# Side-chain swaps in an antibody Fv against a Poribacteria UPF0033 domain

The starting design was an antibody Fv modelled against a UPF0033 domain-containing protein from a Poribacteria bacterium. A structure prediction model produced every structure and outcome described here, and none was measured.

Target sequence: MRIKQEEEEESRRKTRRSRPARKPKVVKETKPVEEIVDSLDLKGVACPFNYVQAKVRLETMDIGQLLEVTIDDGEPIENVPKSLTNDGHEIVDTKKVGKHYRLTVRKGE

Starting design: VH: EVQLVESGGGLVKPGGSLKLSCAASGFTISDYFMSWVRQTPEKRLEWVAMISQSGGSTYYPDSVKGRFTISRDNAKNTLYLQMSSLRSEDTAMYYCARFEILGTFDYWGQGTLVTVSA VL: DIQMTQSPASQSASLGESVTITCLASQTIRTALAWYQQKPGKSPQLLIYAANKLVDGVPSRFSGSGSGTKFSFKISSLQAEDFVSYYCQQVFQPPLTFGGGTKLEIK

Computed backbone of the complex, before any changes:
Amino acid sequence: MRIKQEEEEESRRKTRRSRPARKPKVVKETKPVEEIVDSLDLKGVACPFNYVQAKVRLETMDIGQLLEVTIDDGEPIENVPKSLTNDGHEIVDTKKVGKHYRLTVRKGE
Amino acid sequence: EVQLVESGGGLVKPGGSLKLSCAASGFTISDYFMSWVRQTPEKRLEWVAMISQSGGSTYYPDSVKGRFTISRDNAKNTLYLQMSSLRSEDTAMYYCARFEILGTFDYWGQGTLVTVSA
Amino acid sequence: DIQMTQSPASQSASLGESVTITCLASQTIRTALAWYQQKPGKSPQLLIYAANKLVDGVPSRFSGSGSGTKFSFKISSLQAEDFVSYYCQQVFQPPLTFGGGTKLEIK
């Protein structure tokens, strides 16, 4: 059942994020040398399919690796970053490129 | 136990209208995109509508756009498909399906038969 | 629109054999492909998502592979209950198109 799985995952994330900022993070130290391992061109792709494609790709990545994702203005830029953050990933950069947005997403747990 | 139960199918003449319902139980429909998929007498599967969790976004293939309207009543845990200007090629078993965010339809109802015939 | 070409349309095989079903997409769908099983008189049932991930409870004799435009679905060591119909579906972008189906028949 989907709700049960999501509650279980959310519970684990809440436990991990109940920390003072003083504790070091495990993913700390891969970021300076991390390279973008893939780029997804999701221009023209409607929600939720843009999010699904990003999520499926992220599931095959190692924690700390980066994924580049290009999405449209409007509903995509409003919803895709939120959805990926809710899954435990980090949006480390957002750039406007022409009429679109390029996200850099770090694979989380 | 997740269940989807379609109803409202029947015999209708070309040009007619019909409204299908899908009662969901065992989960909260408002958490999911929901869809209608039909299976023709030739056993081909065709996606015909999808609706976002709130109902704010709807999607249709060109074959039914303008004739079919998907809607939901989240308080009643129910999905609907309003069909109008029906044609013989709309004859099919109509399934209600839950769209799981990983891109697939993980639960389907048993279907309700729509027959469009003079 | 993305066309999904599924082959073969029908296949005969014996118990214990292995079979492979193929879906070709008219353009890349990366790994956004699902496989469904449909028993007579029943609705489709999801077996595989994301091209190669088995749904919980699906026997390990089922497997999927591929990315881009060519995808394969394999059943190893066929059991009597496997002689039913199978469909692929791309979930990359609307319209969410299905393959034409494969009916698996016992020899």

Binder residues carry the prefix HC (heavy chain) or LC (light chain), and unprefixed residues belong to the target. Numbering is sequential along each chain.

At the start, HC M50, HC F99, LC P94 and LC L96 surrounded F49 of the target. HC F33 and HC F99 lay against P48, and HC Y59 hydrogen-bonded to the backbone of C47. HC I101 met R2 and Y51, HC L102 met K55, and LC F92 made a backbone hydrogen bond to Q53. At each step, a script applied swaps to the incumbent, the best design so far.

## The helix face and the loop before it

Step 1 combined HC L102->F in CDR-H3 with LC R30->Y in CDR-L1 and was strongly favored by the calculation. The leucine had reached only K55, whereas the phenylalanine covered K55, V56 and E59. The arginine had formed a salt bridge with D38, bonded to the S39 backbone and touched L40, but it sat near the like-charged R57. In a shifted pose, the tyrosine lay against V56 and R57 instead. Covering the helix with rings and relieving repulsion may have outweighed the lost polar bonds, though neither swap was isolated. Both entered the incumbent.

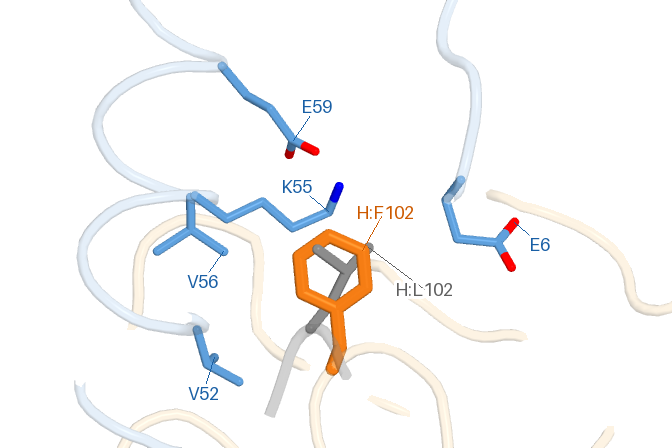
HC L102->F near target K55, V56 and E59, with the old side chain in gray, the new one in orange and target residues in blue. In every panel, a dashed line is a polar contact in that particular model; some don't hold up in repeat predictions, and the text doesn't count them.

In step 2, HC F33->V in CDR-H1 was predicted to be harmful and was dropped. The ring had rested on M1, C47 and P48, while valine only grazed P48. The HC Y59 bond to C47 also disappeared. Valine was probably too short to cover this loop.

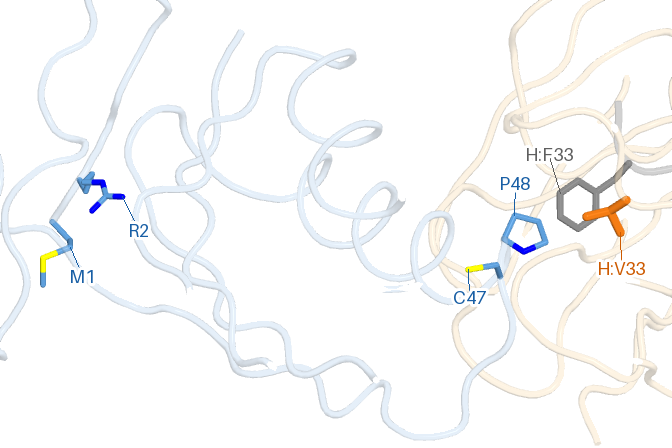
HC F33->V beside target M1, C47 and P48.

Step 3 made four swaps, HC Y32->R, HC Y59->L, LC V91->A and LC P94->I, and the result was inferior by the score. HC R32 lost a faint contact with R2. HC L59 kept A46 and gained F49, but had no hydroxyl to bond with C47. LC A91 still brushed F49 and V52, and LC I94 still met F49. No single cause stood out, and the set was discarded.

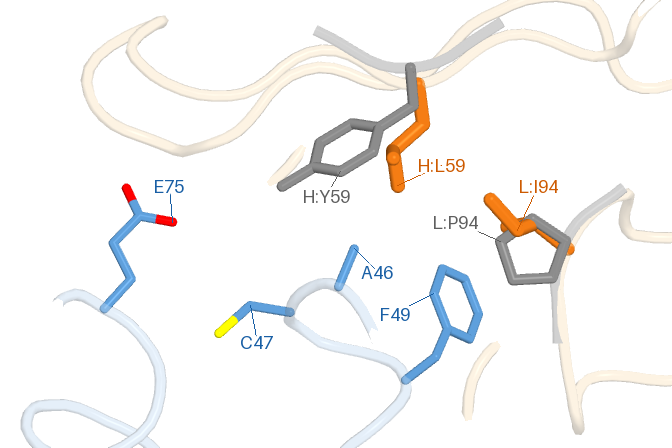
HC Y59->L and LC P94->I near target A46, C47 and F49.

For step 4, comprising HC Y32->F, HC F102->I, LC Y30->F and LC P94->V, the predicted effect was strongly negative. HC I102 retained K55 but lost V56 and E59, and LC F30 exchanged R57 for T60. HC F32 made no stable contact, while LC V94 stayed on F49. Reduced coverage of the helix was a plausible cause, although the four swaps could not be separated. None was retained.

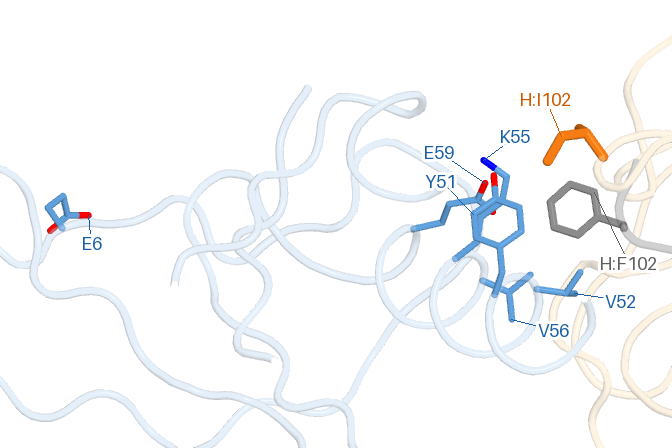
HC F102->I facing target K55, V56 and E59.

Step 5, HC Y59->G in CDR-H2, was predicted to be harmless but brought no gain, so the tyrosine stayed. Glycine gave up both the packing on A46 and the hydrogen bond to C47, suggesting that these contacts contributed little.

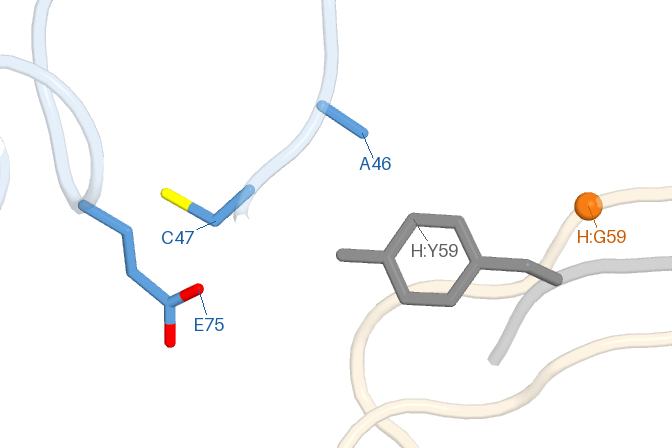
HC Y59->G near target A46 and C47.

## CDR-H3 and the neighboring light-chain loops

HC G103->I, in step 6, was computed to be favorable and was carried forward. Neither residue held a stable contact with the target, and the contacts of HC F33 with C47 and HC F99 with P48 were lost. The contacts therefore did not explain the gain. Replacing a flexible glycine may have steadied CDR-H3.

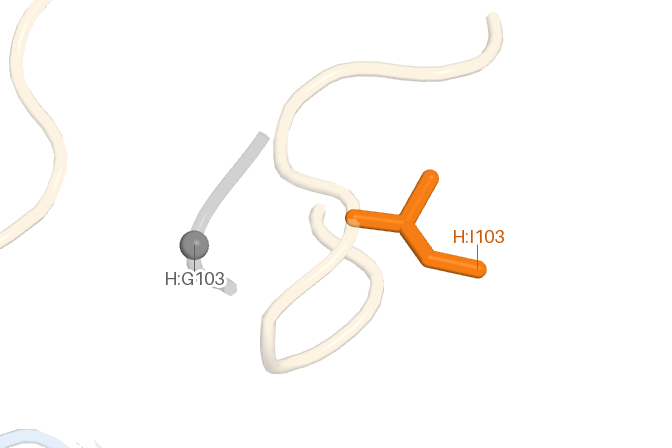
HC G103->I, with no target residue close enough to be drawn.

Step 7 introduced HC F99->Y, LC Y30->W, LC T31->D and LC L96->I, a combination disfavored by the calculation and not kept. The pose shifted, and HC Y99 lay on P48 instead of F49. LC W30 preserved the contacts with V56, R57 and T60, LC I96 remained on F49, and HC S57 gained a bond to E75. LC T31 had hydrogen-bonded to E59, whereas the aspartate put a negative charge beside that glutamate. This repulsion was a plausible, unconfirmed contributor.

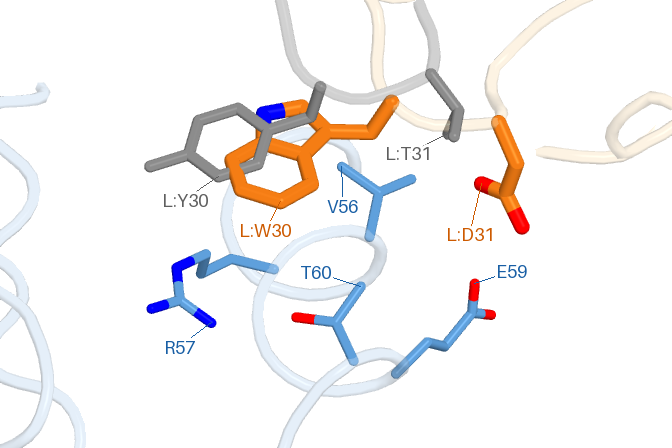
LC Y30->W and LC T31->D near target V56, R57, E59 and T60.

With HC I101->Y in step 8, the predicted effect was negative, and the incumbent stood. Isoleucine had contacted R2, P48 and Y51, and tyrosine kept only the latter two. The pose moved, suggesting that the larger ring fitted this spot poorly.

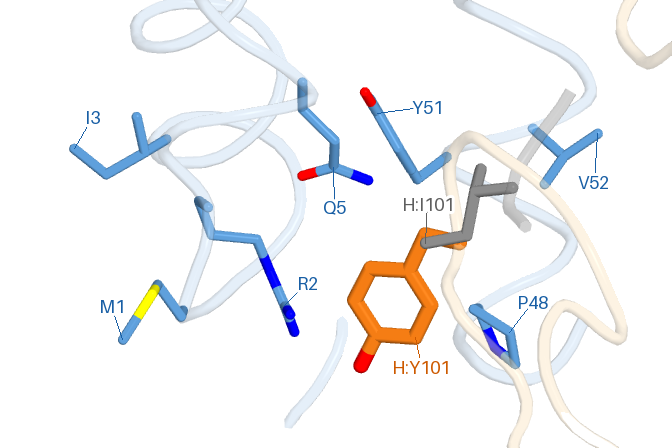
HC I101->Y among target R2, P48 and Y51.

Step 9 paired LC Y30->R with LC L96->N and proved far inferior by the score. Arginine recovered the salt bridge with D38 and kept V56 and R57, but lost T60 and again brought like charges together at R57. LC N96 still touched F49, now presenting a polar amide to a hydrophobic ring. Either mismatch could have mattered, and both swaps were rejected.

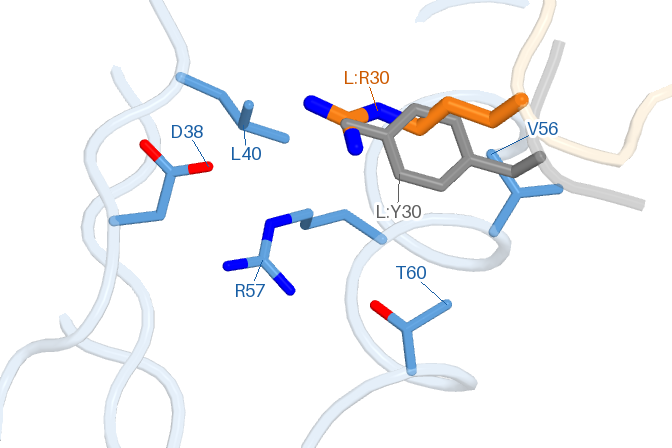
LC Y30->R near target D38, V56, R57 and T60.

## The pocket around F49 and the CDR-H2 edge

Step 10, LC P94->L in CDR-L3, was predicted to be helpful and gave a new incumbent. Both residues contacted F49, but the pose shifted, with HC F33 regaining C47 and HC Y59 losing its bond to that residue. Leucine may have fitted the ring more closely. Isoleucine and valine had appeared here only alongside other swaps, so their own merits remained unknown.

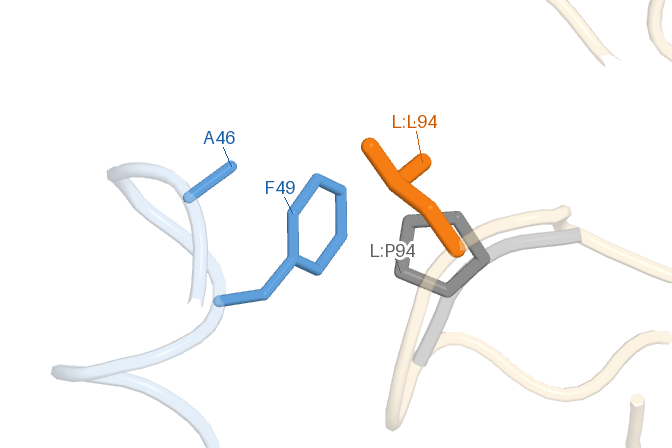
LC P94->L beside target A46 and F49.

In step 11, HC S52->T was neutral by the score and was not adopted. Neither side chain made lasting contact with the target, so the added methyl group apparently had little to act on.

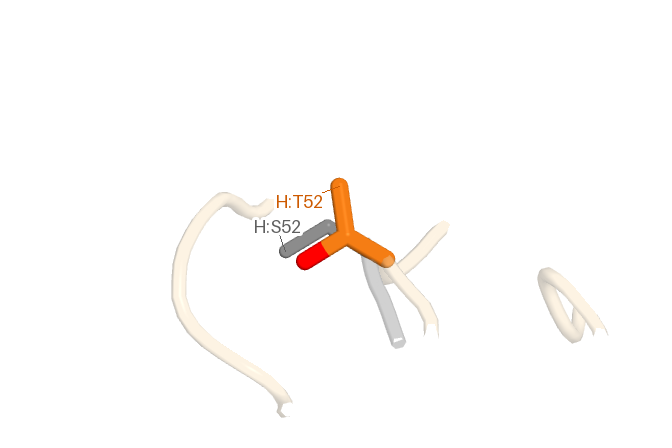
HC S52->T, with no target residue within drawing range.

Step 12 applied HC F99->Y alone, and its predicted effect was negligible. Both rings lay against F49, and the LC T31 bond to E59 vanished without evident cost. The swap was not kept, but its neutrality suggested that it had not, by itself, caused the decline in step 7.

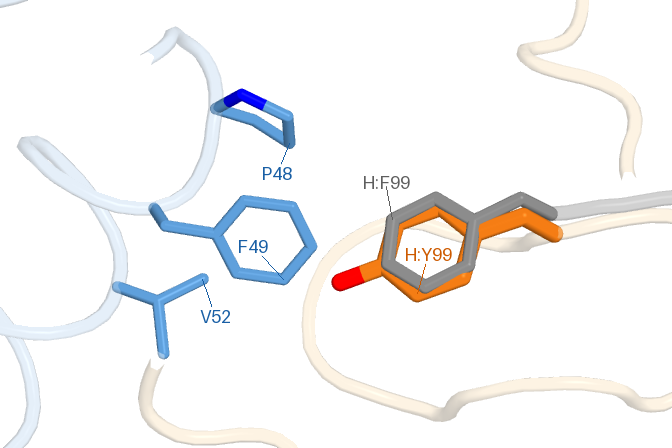
HC F99->Y near target P48, F49 and V52.

Step 13 brought together HC G55->S, HC T104->G, LC D56->A and LC Q93->N, and the predicted effect was positive. HC S55 formed a hydrogen bond to E75, where glycine had made no contact. LC N93 added a light touch on V45 to those on F49 and Q53. The other two positions stayed clear of the target, and the LC T31 bond to E59 was lost. The new hydroxyl-carboxylate bond may have helped, but it was not isolated. All four swaps joined the incumbent.

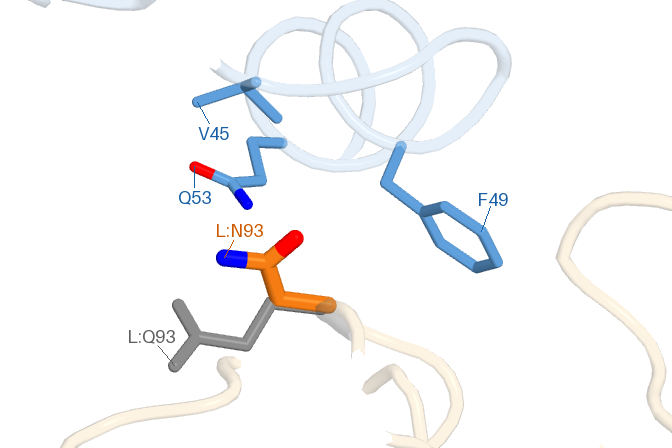
LC Q93->N near target V45, F49 and Q53.

In step 14, HC S57->P with HC F99->Y was computed to be about neutral, leaving the incumbent in place. Proline packed against E75, which serine had only grazed, while HC S55 lost its bond to that glutamate. These changes may have offset each other. HC Y99 again preserved the F49 contact.

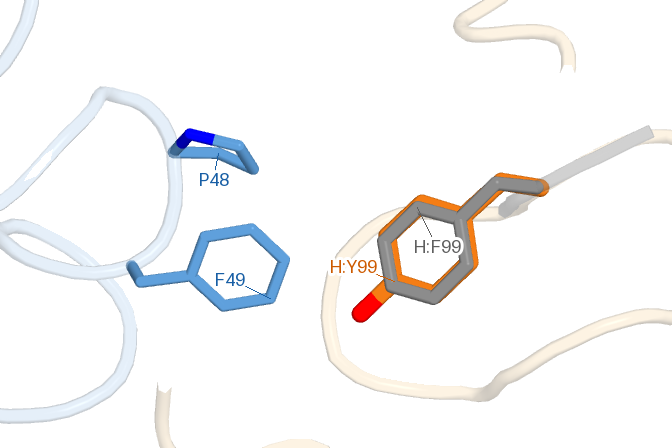
HC F99->Y beside target P48 and F49.

Step 15 combined HC F33->Y, HC S54->G, HC F99->Y and HC I101->P, and was neither favored nor disfavored by the calculation. The tyrosines kept the contacts of the rings they replaced, and HC G54, like the serine, made no steady contact. HC P101 held P48 but lost Y51, while HC S57 gained a bond to E75. With most of the packing preserved, little had changed, and the set was not adopted.

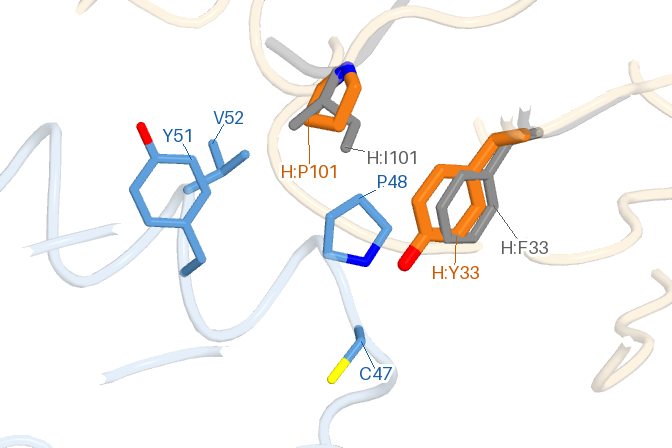
HC I101->P and HC F33->Y near target C47, P48 and Y51.

## The interface as a whole

The best design was that of step 13, far superior to the start by the score and with a confidently predicted interface. It carried HC G55->S, HC L102->F, HC G103->I, HC T104->G, LC R30->Y, LC D56->A, LC Q93->N and LC P94->L.

Final sequence: VH: EVQLVESGGGLVKPGGSLKLSCAASGFTISDYFMSWVRQTPEKRLEWVAMISQSSGSTYYPDSVKGRFTISRDNAKNTLYLQMSSLRSEDTAMYYCARFEIFIGFDYWGQGTLVTVSA VL: DIQMTQSPASQSASLGESVTITCLASQTIYTALAWYQQKPGKSPQLLIYAANKLVAGVPSRFSGSGSGTKFSFKISSLQAEDFVSYYCQQVFNLPLTFGGGTKLEIK

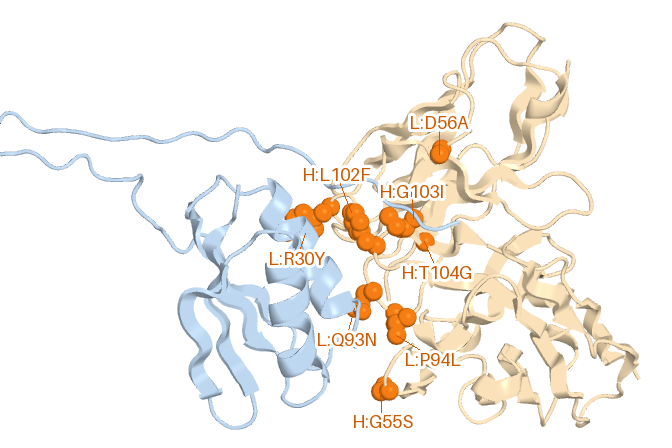
The final complex, with the target in pale blue, the binder in pale orange and side chains that differ from the start as orange spheres.

The predictions favored a hydrophobic pocket around F49, built from HC M50, an aromatic ring at HC 99, and leucines at LC 94 and LC 96. They also favored aromatic cover along the helix, with HC F102 on V52, K55 and V56, LC Y30 on V56, R57 and T60, and LC F92 on Q53 and V56. The C47 and P48 loop was best served by a ring at HC 33, with a compact nonpolar residue at HC 101. Isoleucine was preferred to glycine at HC 103 despite making no steady contact. A hydroxyl near E75 was compatible with the best design, while the HC Y59 side chain appeared dispensable.

The calculation disfavored valine at HC 33 and tyrosine at HC 101. Evidence from combined swaps also argued, less directly, against an aliphatic residue at HC 102, positive charge beside R57, negative charge beside E59 and a polar side chain at LC 96 against F49.